The target is L-rhamnose mutarotase: MIRKAFVMQVNPDAHEEYQRRHNHIWPELEAVLKAHGAHHYAIYLDKERHLLFATVEIESEARWEAVASTEVCQRWWKYMREVMPSNPDNSPLSAELKEVFYLA

The starting antibody Fv, numbered sequentially along each chain, is: VH: EVKLVESGGGLVKPGGSLKLSCAASGFTISSYYMSWVRQTPEKRLEWVVSIFKNGVINYLDSVKGRFTVSRDNARNILYLQMTSLRSEDTAMYFCARESKDKYITYYYMDVWGAGTSVTVSS VL: DVLMTQTPLSLPVSLGDQASISCRSSQTIVEFLGYYPLDWFLQKPGQSPKLLIYKGSSRFSGVPDRFSGSGSGTDFTLKISRVEAEDLGVYYCFQSYYLPRTFGGGTKLEIK

Predicted complex (target, then binder):
């Protein structure tokens, strides 16, 4: 298992909407993530700074990257674009974080 | 050396069609975001379309349904098929490569071709 | 569509002068981790545009440090501390936060 962490942003006026959309995550998106080997996917919000900190365990980099090419992920990103900073392909703007400590 | 060379421009009547080509060397186009940008006779720059490595394509609304971007990965060529051309499509057409920033997932047009001229006139 | 308004349209200078070019967006360009999805290009006569600044303030490889980008929200600025002859041409700002992605109208830097 490979551990990944990354930071994104949510629009200042969209905290509740971001959470609501994830509370009702599309069943097809959940299935695609699991089928591509994603586990323990958690997203934490810093309300004061409007930052989203995500952690996920993945089985492989190639399968994780392949999620982006799925039709459901592209629809989800297009849907989420109105609540968060995103690229022209609708993918979230993000920065990968370096792991500096892990306790199993 | 990273290089982009456009071709296929010309003079065409309104309602006509052209297929532009952008030959890439020094990198693999399937590994990068690619864009077409045009410059009008008045020197305004206008983004036309981006094609992303994950398969997403975004068109400028005024060309959507008339223009189609595609890649030939074996030949390393980006295409722009233009149909139902209008006088306002008259421009110099550039292709551009977009690279990812080292730190964040941000993309920017780092390599441009020299352009190919399209004139739509009766 | 987000309108990017550049001022001035023409900027006559003497070599060695400081130059300042403004780019104003019709909507807020939202920051990400202190960076802005706003780029600057220079197009010299007879050439294609070339990237100078990306992410609001980051200089592209090979761009001299006399070029600097700054700004936030709706107001962005490109500064040239000491204009040289190779700096002459048309400068364009470009935003990638909103679709469609849009360029400013250009600012021509030219000799007095």
């Amino acid at each position: 298992m490979i551990r990944k962490a990354f930071v994104m942003q949510v629009n200042p006026d969209a905290h509740e909407e971001y959470q609501r959309r994830h509370n009702h995550i599309w069943p097809e998106l959940e299935a695609v993530l699991k089928a591509h080997g994603a586990h323990h996917y958690a997203i934490y919000l810093d309300k004061e700074r409007h930052l989203l900190f995500a952690t996920v365990e993945i089985e492989s980099e190639a399968r994780w990257e392949a999620v982006a090419s799925t039709e459901v992920c592209q629809r989800w990103w297009k849907y989420m674009r109105e609540v968060m900073p995103s690229n022209p392909d609708n993918s979230p703007l993000s920065a990968e974080l370096k792991e500096v400590f892990y306790l199993a | 050396e990273v290089k982009l060379v456009e071709s296929g421009g010309g003079l065409v009547k309104p309602g006509g069609s052209l297929k532009l080509s952008c030959a890439a060397s020094g990198f693999t186009i399937s590994s990068y975001y690619m864009s077409w940008v045009r410059q009008t006779p008045e020197k305004r720059l206008e983004w036309v379309v981006s094609i992303f490595k994950n398969g997403v394509i975004n068109y400028l609304d005024s060309v959507k349904g008339r223009f189609t971007v595609s890649r030939d990965n074996a030949r390393n060529i980006l295409y722009l098929q233009m149909t139902s051309l209008r006088s306002e499509d008259t421009a110099m057409y550039f292709c551009a490569r977009e690279s990812k920033d080292k730190y964040i997932t941000y993309y920017y047009m780092d390599v441009w071709g020299a352009g190919t001229s399209v004139t739509v006139s009766s | 569509d987000v309108l990017m308004t550049q001022t001035p349209l023409s900027l006559p200078v003497s070599l060695g002068d400081q130059a300042s070019i403004s780019c104003r967006s019709s909507q807020t360009i939202v920051e990400f981790l202190g960076y802005y999805p706003l780029d600057w290009f220079l197009q010299k006569p007879g050439q294609s545009p070339k990237l100078l600044i990306y992410k609001g303030s980051s200089r592209f490889s090979g761009v001299p440090d006399r070029f600097s980008g700054s700004g936030s929200g709706t107001d962005f600025t490109l500064k040239i501390s000491r204009v040289e002859a190779e700096d002459l041409g048309v400068y364009y700002c470009f935003q990638s936060y909103y679709l469609p992605r849009t360029f400013g109208g250009g600012t021509k830097l030219e000799i007095k």

All structures and changes in binding described here are predictions, not measurements.

The first candidate combines heavy N58A and heavy T105S. Heavy Asn58 only grazes target Pro88 and Asp89, while heavy Thr105 hydrogen-bonds with target Asn87, Pro92 and Ser94. The modelled interface improves, and both mutations are kept. Heavy Ser105 preserves the hydroxyl group and the hydrogen bonds, and heavy Ala58 makes no lasting contact. Elsewhere, packing is gained at target Pro85 and Ala95 and reduced at Arg81, Asn87 and Pro88. This comparison cannot credit either mutation alone.

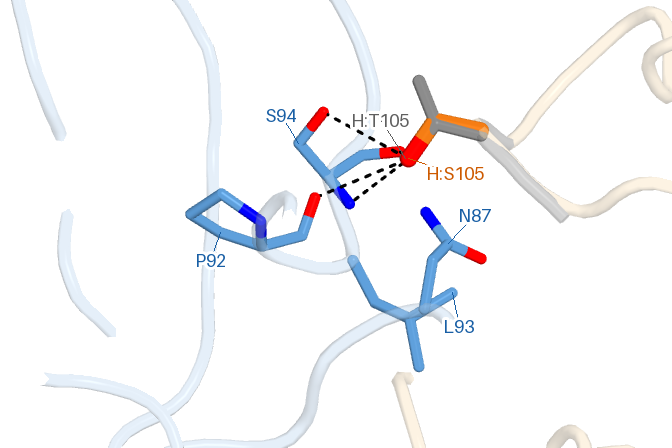
Heavy T105S, with the old side chain in gray, the new one in orange, and target Asn87, Pro92, Leu93 and Ser94 in blue. These views use one predicted model apiece and draw its polar contacts as dashes; the description keeps to bonds found in a majority of the models.

Heavy Y103G and heavy Y106R replace a tyrosine resting on target Ala95 and another that brushes target Asn87. The modelled interaction gets much weaker than in the best design so far. Heavy Gly103 forms a backbone hydrogen bond with target Glu96, and heavy Arg106 lies against target Leu93. Glycine may loosen the loop, or the charge may be poorly placed beside a leucine.

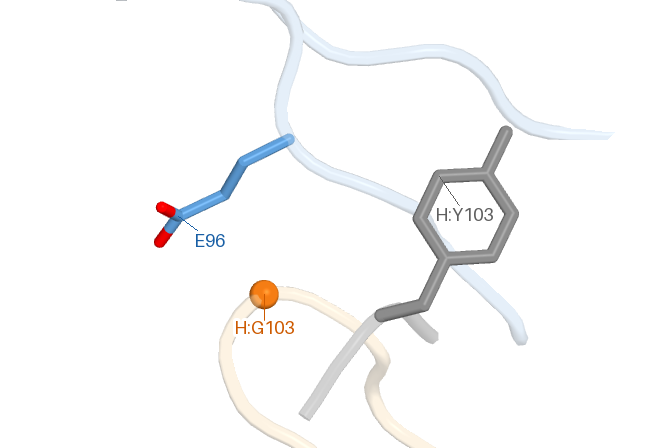
Heavy Y103G near target Glu96, with the old binder laid onto the new pose.

Heavy I104W enlarges a residue in marginal contact with target Ser94 and Ala95. This candidate is expected to be a much weaker binder. The tryptophan packs against target Ala95, while heavy Tyr103 trades its own contact there for a backbone hydrogen bond to target Glu96. The bulky ring probably forces an unfavorable adjustment of the loop.

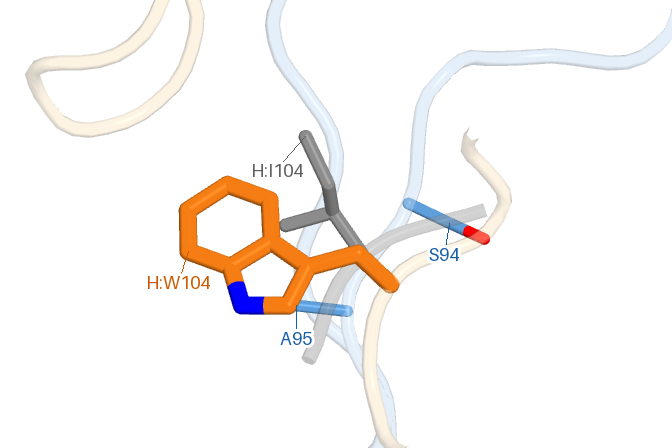
Heavy I104W beside target Ser94 and Ala95.

Light S96H alters a CDR-L3 serine that lies just within reach of target Pro88. The modelled interface deteriorates, so the serine stays. Histidine touches the proline just as faintly, and the contacts do not explain the loss.

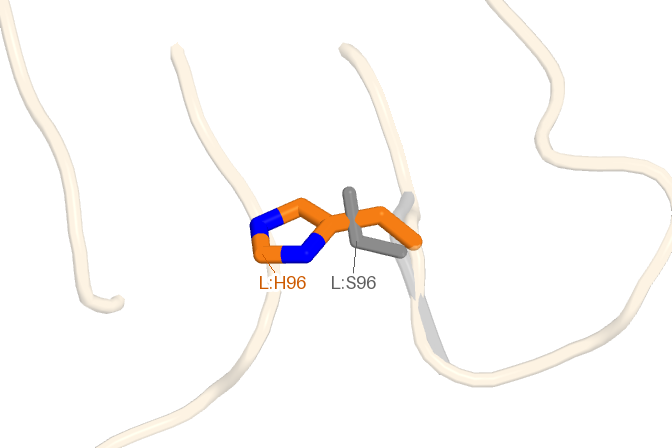
Light S96H, with no target residue close enough to be drawn.

Light S96N puts an amide in place of the same serine near target Pro88. The modelled interaction gets stronger, and the mutation is carried forward. Light Asn96 still only grazes the proline, and some heavy-chain contacts with target Asp89 and Ala95 disappear. The benefit may therefore be indirect, perhaps through the shape of the loop.

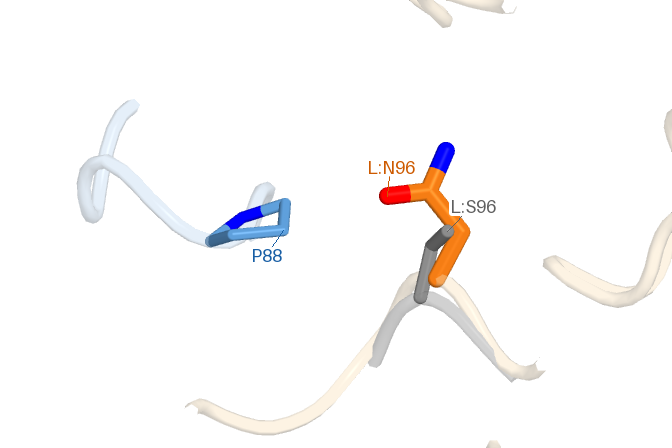
Light S96N beside target Pro88.

The next candidate pairs heavy S105Y with light Y97L. Heavy Ser105 hydrogen-bonds with target Asn87, Pro92 and Ser94, while light Tyr97 rests on target Pro85 and bonds through its backbone to target Arg81. The modelled interface deteriorates sharply. Light Leu97 retains its predecessor's contacts. Heavy Tyr105 keeps its backbone hydrogen bonds and packs against target Ser94, but the side-chain bonds to Pro92 and Ser94 are gone. A hydroxyl held too far from the backbone is a plausible cause, although the light mutation may contribute.

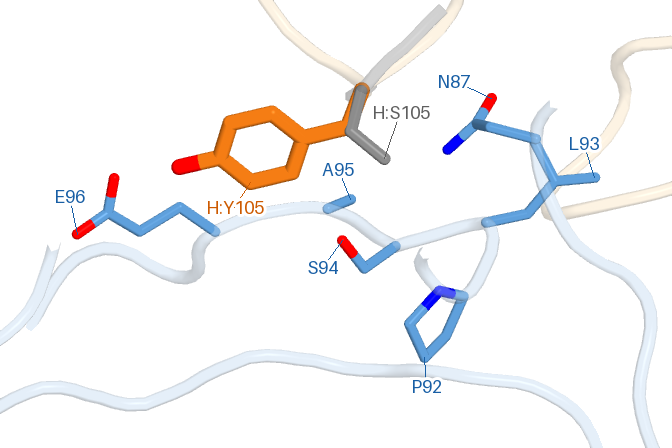
Heavy S105Y among target Asn87 and Pro92 through Glu96.

With light N96M, the asparagine that skims target Pro88 gives way to a longer, nonpolar side chain. A much weaker binder is expected, and asparagine is retained. Methionine does pack against the proline, so added contact is no guarantee of a gain. The position seems to prefer a compact polar residue.

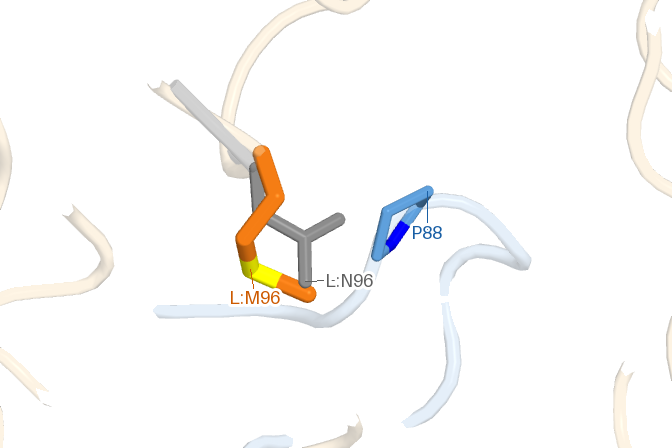
Light N96M beside target Pro88.

Heavy Y106D and light F32L come together. Heavy Tyr106 lightly touches target Asn87 and Leu93, whereas light Phe32 spans target Met8, Gln9, Leu93 and Ser94. The modelled interaction becomes far weaker. Heavy Asp106 finds no stable partner, and light Leu32 reaches target Ala95 but loses Met8. Backbone hydrogen bonds from light Leu33 to target Gln9 and from light Tyr97 to target Arg81 also vanish. Either aromatic ring may be needed to seat the loops around target Leu93.

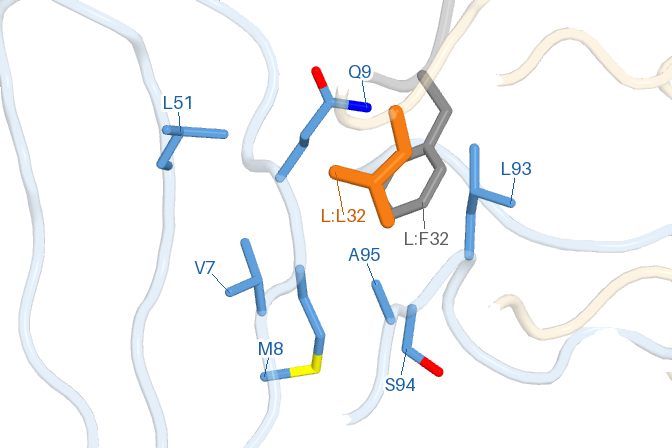
Light F32L with target residues including Met8, Gln9, Leu93, Ser94 and Ala95.

Heavy Y33H and light L99V change a tyrosine that hydrogen-bonds to target Asp89 and a leucine that sits against target Pro88. The modelled interface improves, making this the best design so far. Heavy His33 scarcely reaches the aspartate, but heavy Asn54 regains its hydrogen bond to it and heavy Val56 its packing. Light Val99 maintains the proline contact. The smaller side chains may let this target loop settle against CDR-H2, though their separate effects are unknown.

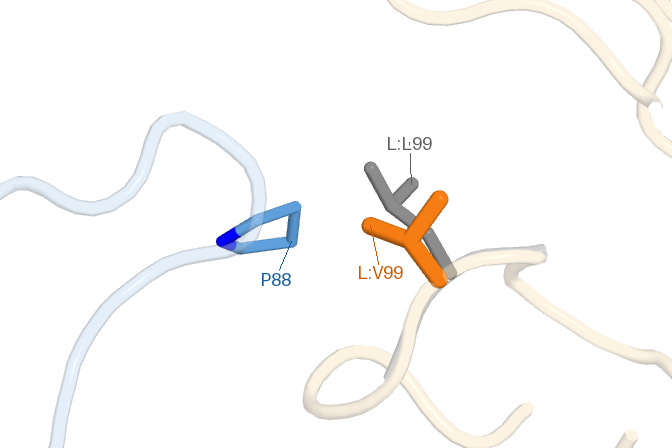
Light L99V beside target Pro88.

Another candidate carries heavy N54S and light N96H. Heavy Asn54 contacts target Ala68 and hydrogen-bonds to target Gln74 and Asp89, while light Asn96 grazes target Pro88. The modelled interaction gets weaker. Heavy Ser54 keeps the alanine contact and the backbone bond to the glutamine but loses the bond to the aspartate, and light His96 remains peripheral. The missing bond may matter, yet histidine has already proved unfavorable here on its own.

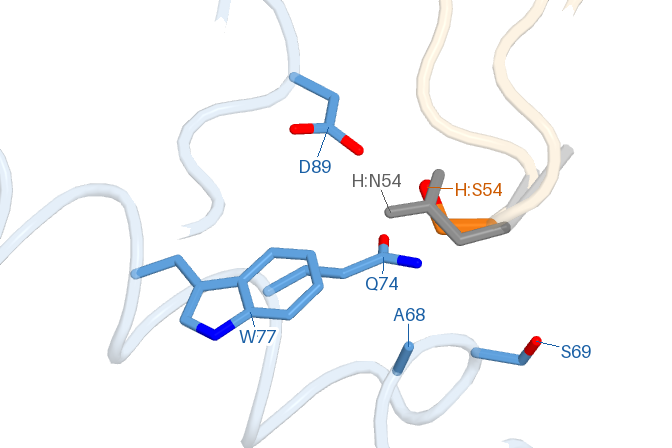
Heavy N54S with target Ala68, Ser69, Gln74, Trp77 and Asp89.

Light N96G removes the side chain at the edge of target Pro88 altogether. The result is expected to be a weaker binder. Glycine stays in faint contact, while neighboring light Tyr97 loses its backbone hydrogen bond to target Arg81 and picks up target Leu93. This fits the idea that light Asn96 helps to hold the loop in shape.

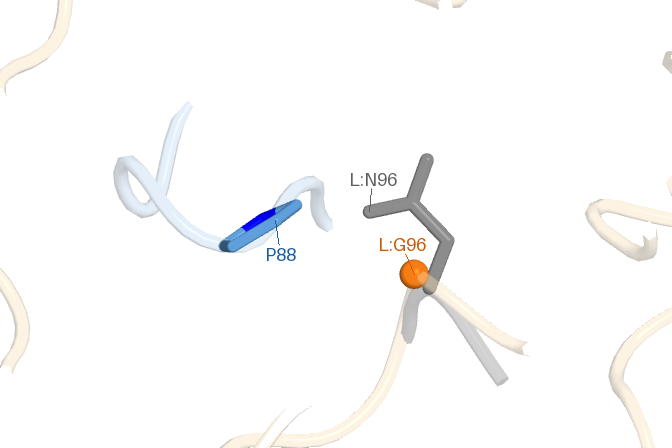
Light N96G beside target Pro88.

Heavy N54E replaces the asparagine that meets target Ala68, Gln74 and Asp89, and light Y97I replaces the tyrosine that meets target Arg81 and Pro85. The modelled interaction is essentially unchanged, and neither mutation is adopted. Heavy Glu54 adds packing against target Trp77 and Asp89, but gives up the hydrogen bond to that aspartate and brings a like charge close to it. Light Ile97 exchanges the old partners for target Ser86 and Leu93. Gains and losses may simply cancel.

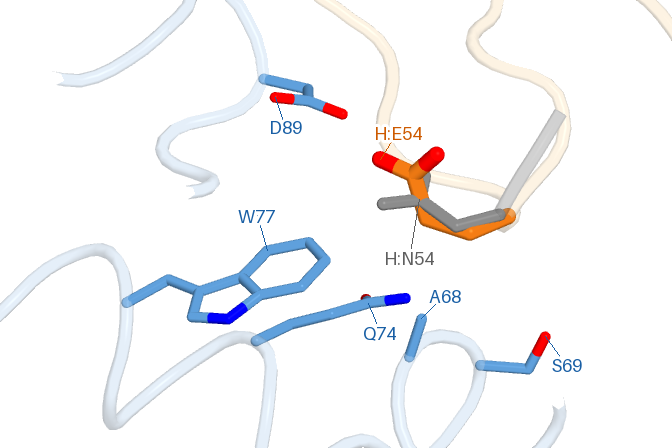
Heavy N54E with target Ala68, Ser69, Gln74, Trp77 and Asp89.

Heavy F52L and light F32W each change a phenylalanine. The heavy one covers target Pro88 and Asp89, and the light one target Met8, Gln9, Leu93 and Ser94. Here the modelled interface deteriorates greatly. Heavy Leu52 no longer reaches the proline, and heavy Asn54 loses its hold on target Ala68, Gln74 and Asp89. Light Trp32 leaves target Met8 but gains Pro85, Ala95 and a hydrogen bond to the Leu93 backbone. The ring of heavy Phe52 may help to position CDR-H2 as a whole.

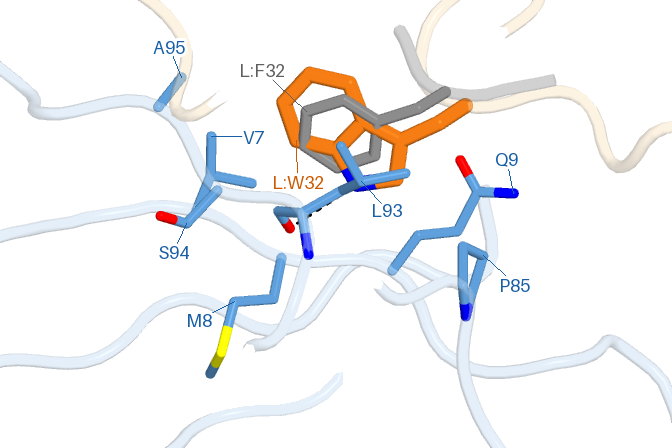
Light F32W with target residues including Met8, Gln9, Pro85 and Leu93.

Light F32W is then paired with heavy Y103F. Light Phe32 again starts against target Met8, Gln9, Leu93 and Ser94, and heavy Tyr103 skims target Ser94, Ala95 and Glu96. The modelled interaction gets weaker than in the best design so far. Heavy Phe103 forms a backbone hydrogen bond with target Glu96, and the tryptophan repeats its previous contacts. Both leucine and tryptophan at light 32 lose target Met8, which suggests that this contact matters, although neither is tested alone.

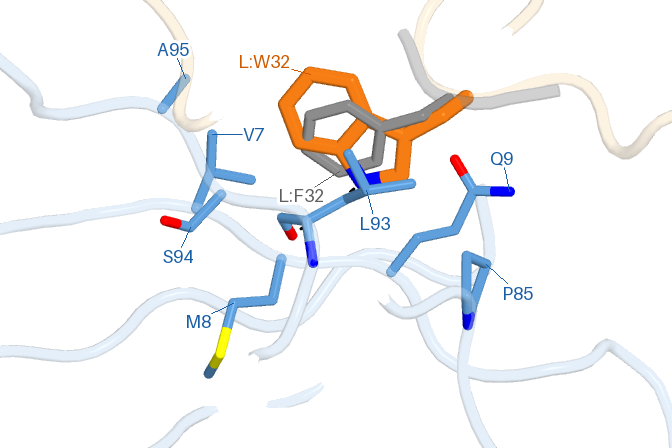
Light F32W among target Val7, Met8, Gln9, Pro85, Leu93, Ser94 and Ala95.

Heavy S105T restores the original residue where serine bonds with target Asn87, Pro92 and Ser94. Predicted binding stays about the same, and serine remains. Threonine makes the same hydrogen bonds, so its extra methyl group appears unimportant. This hints that heavy N58A drives the first candidate's gain, although the surrounding design has since changed.

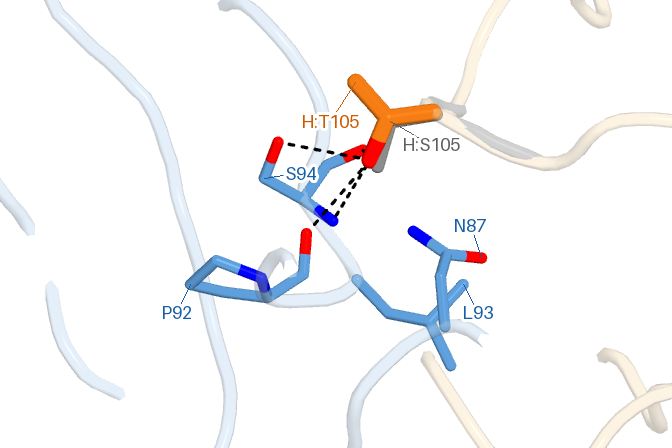
Heavy S105T with target Asn87, Pro92, Leu93 and Ser94.

The best design overall carries heavy Y33H, N58A and T105S with light S96N and L99V. Its interface is modelled with confidence, and it is expected to be a much stronger binder than the starting antibody. Its sequence is: VH: EVKLVESGGGLVKPGGSLKLSCAASGFTISSYHMSWVRQTPEKRLEWVVSIFKNGVIAYLDSVKGRFTVSRDNARNILYLQMTSLRSEDTAMYFCARESKDKYISYYYMDVWGAGTSVTVSS VL: DVLMTQTPLSLPVSLGDQASISCRSSQTIVEFLGYYPLDWFLQKPGQSPKLLIYKGSSRFSGVPDRFSGSGSGTDFTLKISRVEAEDLGVYYCFQNYYVPRTFGGGTKLEIK

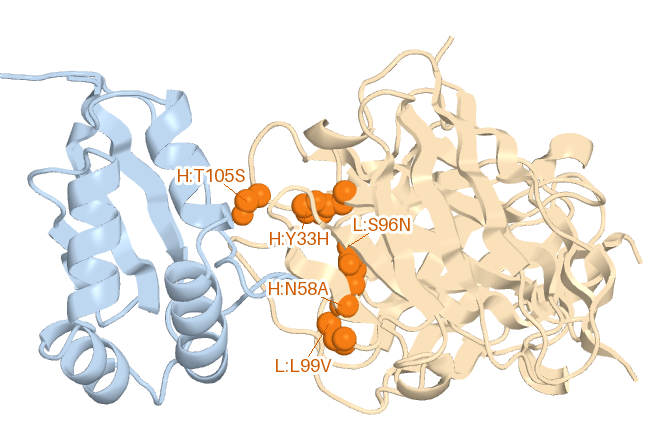
The whole final complex, with the target in pale blue, the binder in pale orange and the side chains that differ from the start as orange spheres.

Against this target, the predictions favor a binder that grips the loop from Pro85 to Ala95 with well-placed hydrogen bonds and closely fitted packing. Heavy 105 needs a short hydroxyl side chain, serine or threonine, to bond with target Pro92 and Ser94, flanked by heavy Ile104 on target Ala95 and heavy Tyr106 on target Leu93. Phenylalanine is preferred at heavy 52, over target Pro88 and Asp89, and at light 32, where it bridges the loop and the strand bearing target Met8. Heavy Asn54 and Val56 engage target Gln74 and Asp89, light Val99 and Arg101 meet target Pro88, and the light-chain backbone bonds to target Gln9 and Arg81. At the margin, light 96 does best with a compact polar asparagine.

The models argue against tryptophan at heavy 104 and against histidine, methionine or glycine at light 96. Less certainly, because the mutations come in pairs, they also disfavor a bulky residue at heavy 105 and replacement of the aromatic residues at heavy 52, 103 and 106 or light 32. Extra contacts alone do not predict a stronger binder here.